# A helical minibinder against a Clp protease subunit

The surface covered by the binder consisted of two helical stretches of the target and their neighbouring loops, mixing hydrophobic and charged side chains. The target was the proteolytic subunit of an ATP-dependent Clp protease from an unclassified Chloroflexota bacterium. All structures and effects on binding described here were computed rather than measured.

Target sequence: MGEDVRAGLLRRRLVLLDRRIDGMAANAAIAQLLLLDGQDPQAEIRVVVNAAGGELTAGLGLHDVMRRCAAPVSTVCFGEAGGVAALALSGGSRGRRFMSVGARVRLELGRVERGDARVAELTEWARELEALTFRFARALAEDCGRHVEEVEHDLHAGRALDAAGAVRYGIVDAVLEGREPLT

Starting binder: MKKKKLRKLIPKYMTWRRVVKQLAEEIEELEKKGEEDSEEFKEKIEQLKKAIGELEKIYEEIEEEKKKQ

Predicted starting complex, target first:
């Protein structure tokens, strides 16, 4: 997607998460959120999600900023929201989280890659595995109103949810009818 | 079938993850005390390596079960 289109979306207070949420994608979205929130902290910002996943640290950082905006943040998923993209979707303001009837959510953690067998790298890997996994599961559990142990299990299992399932799980608040405006 | 195996494997994985974390913390505490040359430190390192091996083994079992979906 070109910069001209993203600028047009920003004028409409729309932030698009349309690719893997790596550090660059997360930082761009964070900058957009901070800009929009600073311009008008009372007007809704809408985050549109269509992403298969991303990096835990990047996704957690984006989620943190979404929750700290003064402006209400709505989220809507078209296509899919996997891994930390599901966290971005659930991180919208209460009552303002939506998805289309055909969209899918995948609760999955992904692998935390292990480095060399050297002791320092093993202990660092062990800490990161636990810390990032716990932070992700806890943030998602809070957004969904569920126990963290249940959410951890579902993340490891790779649980897939259709739109109705995502509402029941607490990822989103409602399924969109086909003619609802994005603005 | 597949859900039944995952219901046993995933808690086992999570238990081993906690064991790995605890061993890493204990190793870090020994480092803070300057006991890197101690027999306890060396034993904890070996325990950590074995626990990571068990964790990875269970992870692969979980991934295999997920492919049967």
């Amino acid at each position: 997607m070109g910069e001209d289109v993203r600028a047009g979306l920003l004028r409409r207070r729309l932030v698009l998460l349309d690719r893997r949420i790596d550090g660059m994608a997360a930082n761009a979205a964070i900058a957009q959120l901070l800009l929009l929130d600073g311009q008008d902290p009372q007007a809704e910002i809408r985050v549109v999600v269509n992403a298969a996943g991303g990096e835990l640290t990047a996704g957690l950082g984006l989620h943190d900023v979404m929750r700290r905006c003064a402006a209400p943040v709505s989220t809507v998923c078209f296509g899919e929201a996997g891994g930390v993209a599901a966290l971005a979707l659930s991180g919208g303001s209460r009552g303002r989280r939506f998805m289309s009837v055909g969209a899918r959510v995948r609760l999955e953690l992904g692998r935390v890659e292990r480095g060399d067998a050297r002791v320092a790298e093993l202990t660092e890997w062990a800490r990161e595995l636990e810390a990032l996994t716990f932070r992700f599961a806890r943030a998602l559990a809070e957004d969904c109103g569920r126990h963290v142990e249940e959410v951890e299990h579902d993340l490891h299992a790779g649980r897939a949810l259709d739109a109705a399932g995502a509402v029941r799980y607490g990822i989103v608040d409602a399924v969109l009818e086909g003619r609802e405006p994005l603005t | 079938m597949k859900k039944k195996k995952l219901r046993k494997l995933i808690p086992k994985y999570m238990t081993w993850r906690r064991v790995v974390k605890q061993l890493a913390e204990e190793i870090e505490e020994l480092e803070k005390k300057g006991e890197e040359d101690s027999e306890e430190f060396k034993e904890k390192i070996e325990q950590l390596k074995k626990a990571i091996g068990e964790l990875e083994k269970i992870y692969e079992e979980i991934e295999e079960e997920k492919k049967k979906q």

The 69-residue binder lay against this surface with two helices; residues numbered above 100 belong to the target. Its first helix ran past the target's His156, Glu130 and Thr123, and its second past Val119, Leu122, Trp125, Arg114 and Arg111. Each mutant was built on, and compared with, the best design so far, called the template.

## The His156 patch and the Arg111 loop

The first mutant combined M14I and Y59W, and the modelled interface improved greatly. In the first helix, Ile14 kept methionine's contact with the target's His156 and added Glu152. In the second, Trp59 lay against Arg111 as tyrosine had, but its larger ring also reached Leu109. The binder's Leu6 gained a contact with Ala157 too. Broader nonpolar contact probably helped, although neither substitution could be credited alone. Both were carried into the new template.

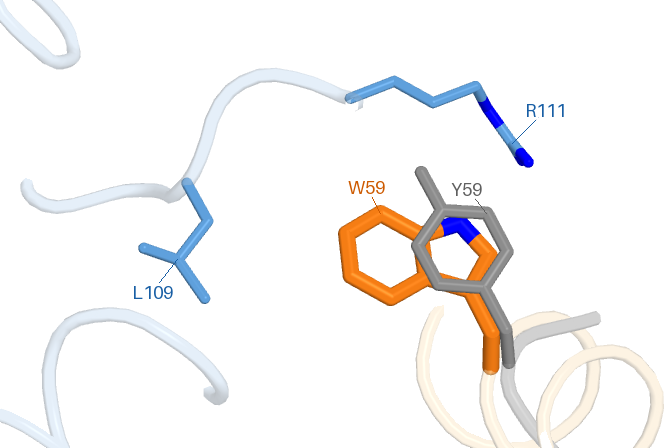
Y59W beside the target's Leu109 and Arg111, with the old side chain in gray, the new one in orange and target residues in blue. Dashes in these pictures mark polar contacts in a single prediction; the text goes by what most predictions agree on, which may be fewer bonds.

## Around Glu130 and Glu152

R17K with E56D was predicted to be tolerated, with no clear gain, so the template stayed. The binder's Arg17 had formed salt bridges with both Glu130 and Glu152. Lysine kept only the second, while hydrogen-bonding to Thr133. On the other helix, Asp56 paired with Arg111 and Arg114, where glutamate had paired only with Arg114. Loss and gain may have cancelled.

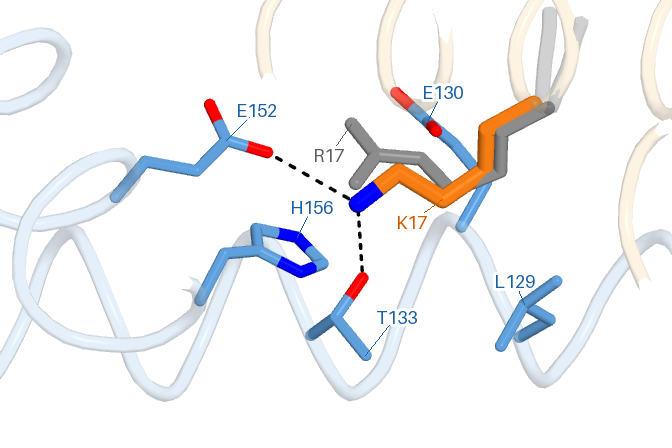
R17K among the target's Leu129, Glu130, Thr133, Glu152 and His156.

When R17K was paired with K49R, the modelled interaction became much weaker. Lys17 again lacked the bridge to Glu130, and Leu6 lost Ala157. In the second helix, Arg49 retained lysine's contact with Leu122 and added a hydrogen bond to the backbone of Ala117. These contacts did not explain the size of the drop.

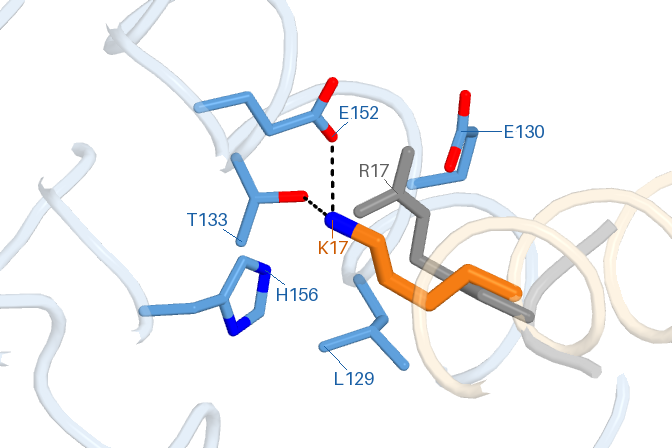
R17K in the mutant that also carried K49R, with the target's Leu129, Glu130, Thr133, Glu152 and His156.

## The edges of the His156 patch

With I14L and K66R, the modelled interface deteriorated sharply. Leu14 held on to His156 but exchanged Glu152 for Leu109. Near the binder's C-terminus, Arg66 left Ala157 for a salt bridge with Glu108, which brought it close to the like-charged Arg106. The binder's Leu6 and Ile10 lost Ala157 and His153, respectively, suggesting that this end had shifted.

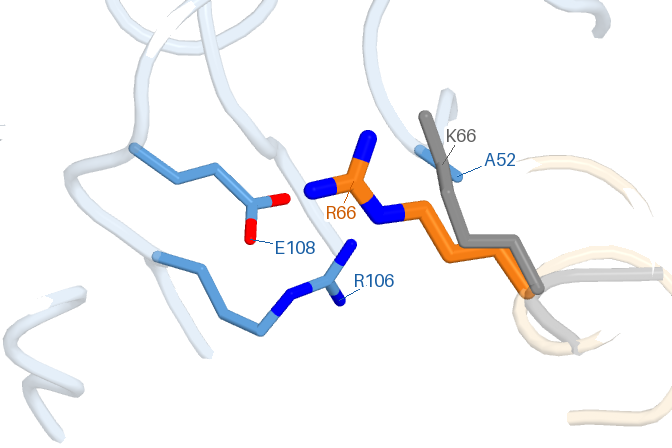
K66R near the target's Arg106 and Glu108, with the old binder laid onto the new pose.

## Along the helix from Val119 to Glu130

R17L together with L48K was predicted to be severely damaging. No reliable pose emerged, so new contacts could not be read. In the template, Arg17 had bridged two target glutamates, which leucine cannot do, and Leu48 had sat lightly against Leu122 and Thr123, a plausibly poor place for a charge.

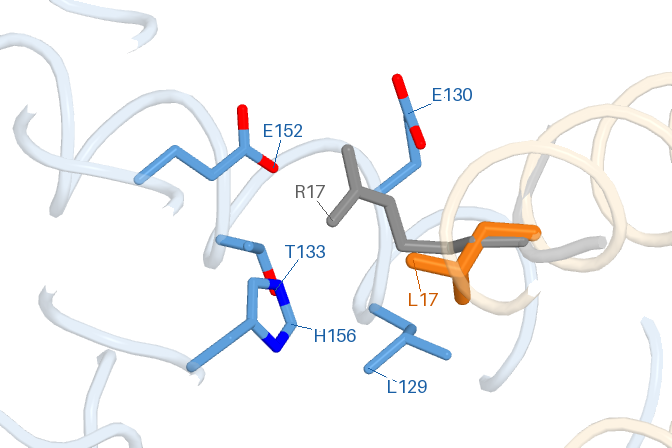
R17L laid onto the template's pose, near the target's Leu129, Glu130, Thr133, Glu152 and His156.

The next mutant carried E28P and I52M, and its modelled interaction was far weaker. The binder's Glu28 had touched Thr123 and formed a salt bridge with Arg127; proline only grazed Arg127 and could also have distorted the first helix. Met52 kept isoleucine's contacts with Leu122 and Trp125 and added Arg114, making proline the likelier, though unproven, cause.

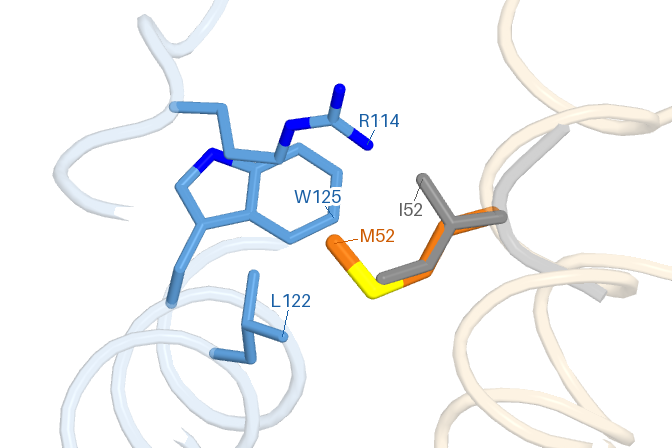
I52M beside the target's Arg114, Leu122 and Trp125.

F41M and E56Q made the modelled interface deteriorate. The binder's Phe41 had only brushed Val119, and methionine found no lasting partner. Gln56, similar in size to glutamate but neutral, gave up the Arg114 salt bridge and merely skimmed the two loop arginines. The missing charge offered the simplest explanation.

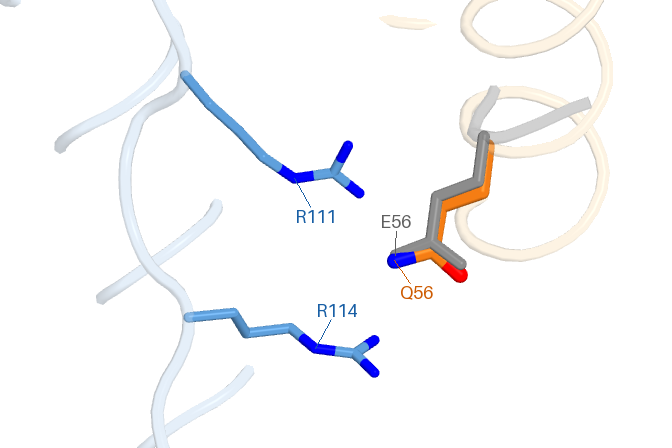
E56Q facing the target's Arg111 and Arg114.

For K21D with E56S, the prediction was heavy damage. The binder could not be placed with any certainty. In the template, Lys21 had rested against Glu130, so aspartate would have put one acid beside another, while serine removed the charge that paired with Arg114. Either could have contributed.

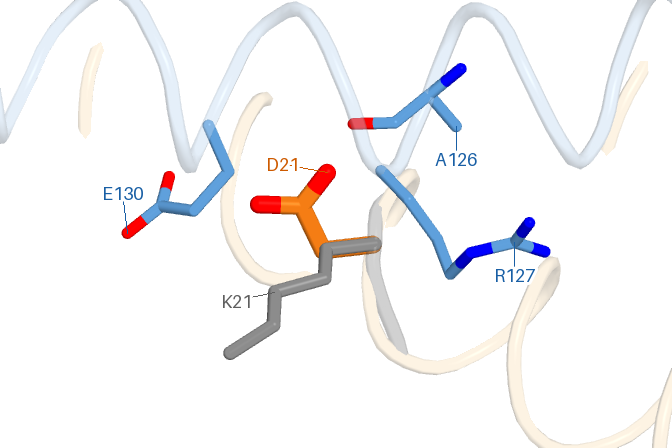
K21D laid onto the template's pose, near the target's Ala126, Arg127 and Glu130.

I14M, a return to the starting residue, was combined with E28L, and the modelled interaction weakened greatly. Met14 touched Glu152 but not His156. Leu28 still lay against Thr123 and Arg127, yet could not form a salt bridge. Nonpolar contact may have been a poor replacement for the ion pair, though the change at position 14 confounded that reading.

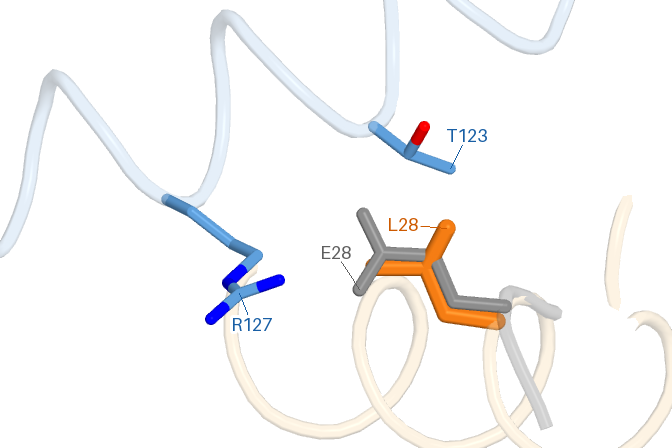
E28L beside the target's Thr123 and Arg127.

## The Arg111 loop and the nonpolar patches

The pair W59E and K66R was predicted to be damaging. Glu59 formed a salt bridge with Arg111 but gave up tryptophan's packing against that residue and Leu109. Arg66 this time stayed on Ala157, as lysine had, while the binder's Ile14 lost His156. A broad ring seemed to suit position 59 better than another acid.

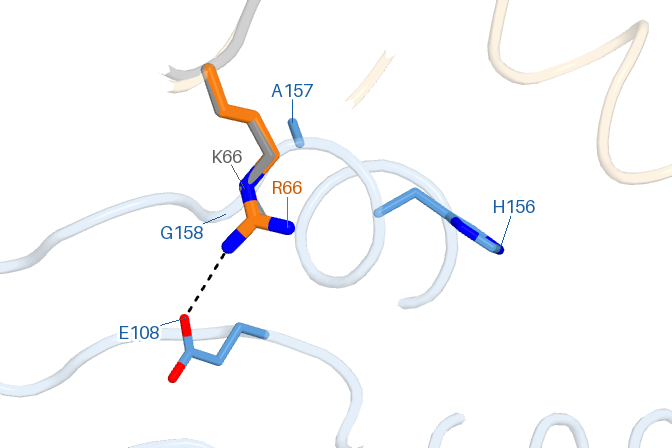
K66R with the target's Glu108, His156, Ala157 and Gly158.

I10L and L48F led to a steep deterioration of the modelled interface. No dependable pose remained to show why. The binder's Ile10 had fitted against His153, His156 and Ala157, and leucine branches differently; phenylalanine might have been too bulky beside Leu122 and Thr123.

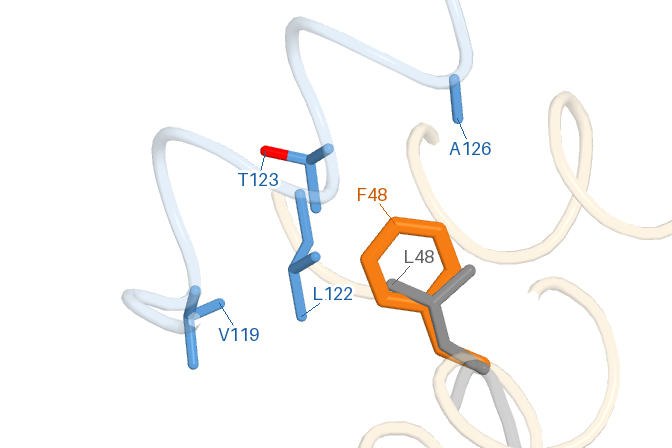
L48F laid onto the template's pose, near the target's Val119, Leu122, Thr123 and Ala126.

## From Glu130 across to Ala117

K21A joined with E56D was predicted to be advantageous. Ala21 preserved the contact with Glu130 using just a methyl group; lysine had formed no salt bridge there that could be lost. Asp56 again engaged both Arg111 and Arg114, this time with Arg17 intact, which may have let the extra ion pair pay off. This mutant became the template.

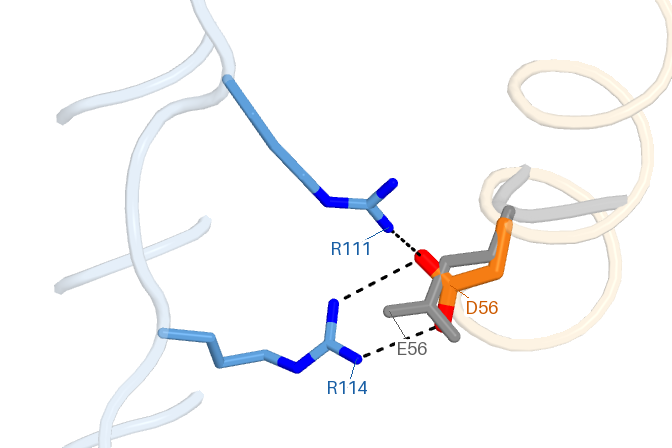
E56D facing the target's Arg111 and Arg114.

With V20A and K49R, the modelled interaction grew stronger, and both substitutions were carried forward. Ala20 made only faint contact with Ala126, where valine had sat snugly. Arg49 stayed on Leu122 and again hydrogen-bonded to the Ala117 backbone. The binder's Leu48 settled against Leu122 and Thr123, and its Ala24 met Arg127, although Glu28 retained only its salt bridge there. The smaller residue perhaps let the helices sit closer. Since K49R had also appeared in a much poorer mutant, that hydrogen bond alone did not ensure a gain.

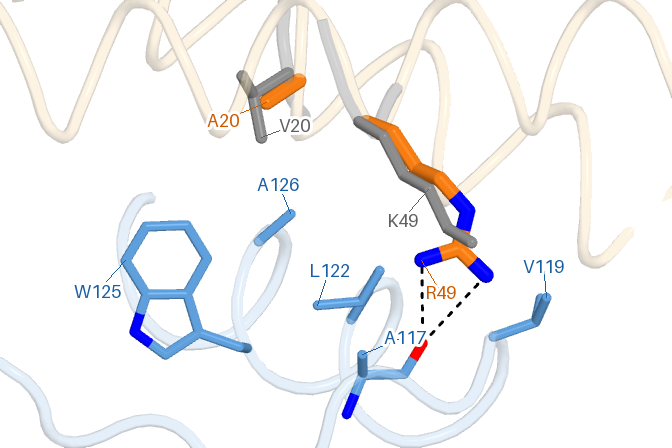
K49R and V20A with the target's Ala117, Val119, Leu122, Trp125 and Ala126.

## The rim of the site

I10V and I45V left the modelled interface essentially unchanged, and the template was retained. Each valine kept the partners of the isoleucine it replaced: His153, His156 and Ala157 at binder position 10, and Val119 at position 45. A smaller beta-branched side chain apparently sufficed at both.

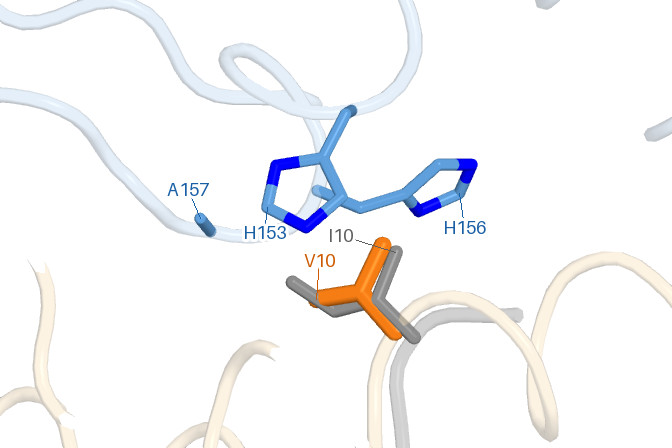
I10V against the target's His153, His156 and Ala157.

Introducing E31L and D56L greatly weakened the modelled interaction. The binder's Glu31 had scarcely reached Val119, and leucine made no consistent contact. Leu56 leaned on Arg114 but forfeited both salt bridges. Like the glutamine and serine mutants, this suggested that the loop called for an acid at position 56.

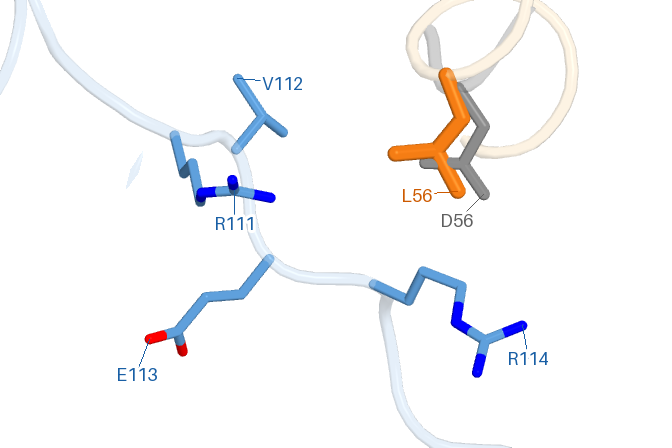
D56L beside the target's Arg111, Val112, Glu113 and Arg114.

Combining I10V with P11D was predicted to be neutral, and neither was adopted. Val10 again preserved isoleucine's contacts. The binder's Pro11 had had no stable partner, whereas aspartate hydrogen-bonded to His153. Such a peripheral bond may gain little over bonding to water.

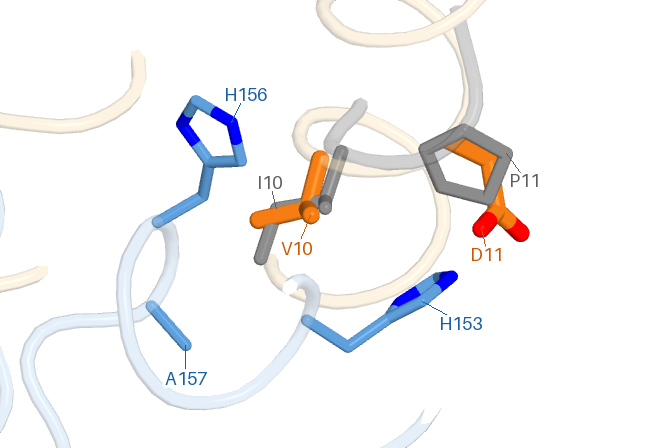
I10V and P11D beside the target's His153, His156 and Ala157.

Under E28Y and I62V, the modelled interface deteriorated. Tyr28 only grazed Arg127, losing glutamate's salt bridge, and a new bridge from the binder's Glu25 to that arginine apparently did not compensate. In the second helix, Val62 was as marginal against His156 as isoleucine had been, which pointed toward position 28.

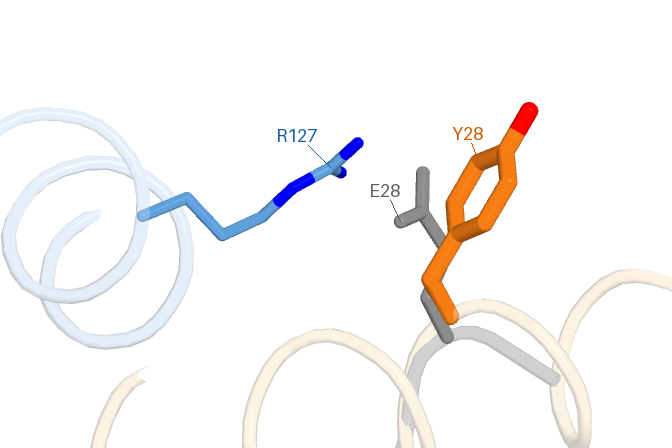
E28Y beside the target's Arg127.

## The whole interface

The best design was the template formed by adding V20A and K49R to M14I, Y59W, K21A and E56D. Its modelled interface was confidently placed and greatly improved over the start.

Final binder: MKKKKLRKLIPKYITWRRVAAQLAEEIEELEKKGEEDSEEFKEKIEQLRKAIGELDKIWEEIEEEKKKQ

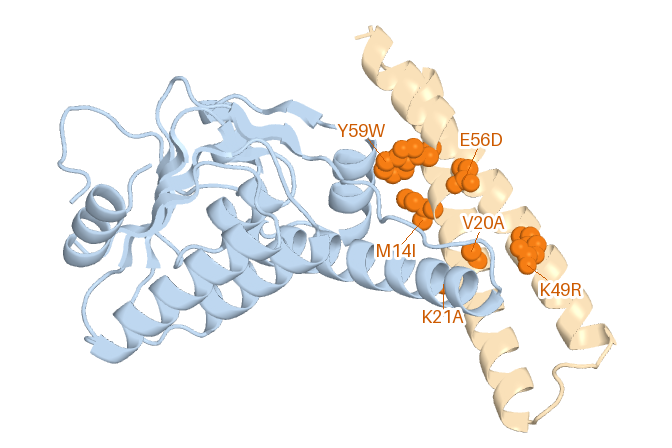
The final complex, with the target in pale blue, the binder in pale orange and side chains that differ from the start as orange spheres.

Because substitutions came in pairs, preferences at single positions remained inferences. The predictions favored charges on the binder that complemented the target's: Arg17 between Glu130 and Glu152, Glu28 against Arg127, and an acid at position 56, with aspartate reaching both Arg111 and Arg114.

They also favored nonpolar contact from isoleucine or valine at position 10 and Ile14 around His156, isoleucine or valine at 45 on Val119, Leu48 and Ile52 around Leu122, and Trp59 against Arg111. Alanines at 20 and 21 suited the target's central helix, and Arg49 served well alongside Ala20.

The predictions argued against neutral residues at 17, 28 or 56, an acid at 21 or 59, charge or extra bulk at 48, and arginine at 66. They gave no reason to trade established packing for one more polar contact.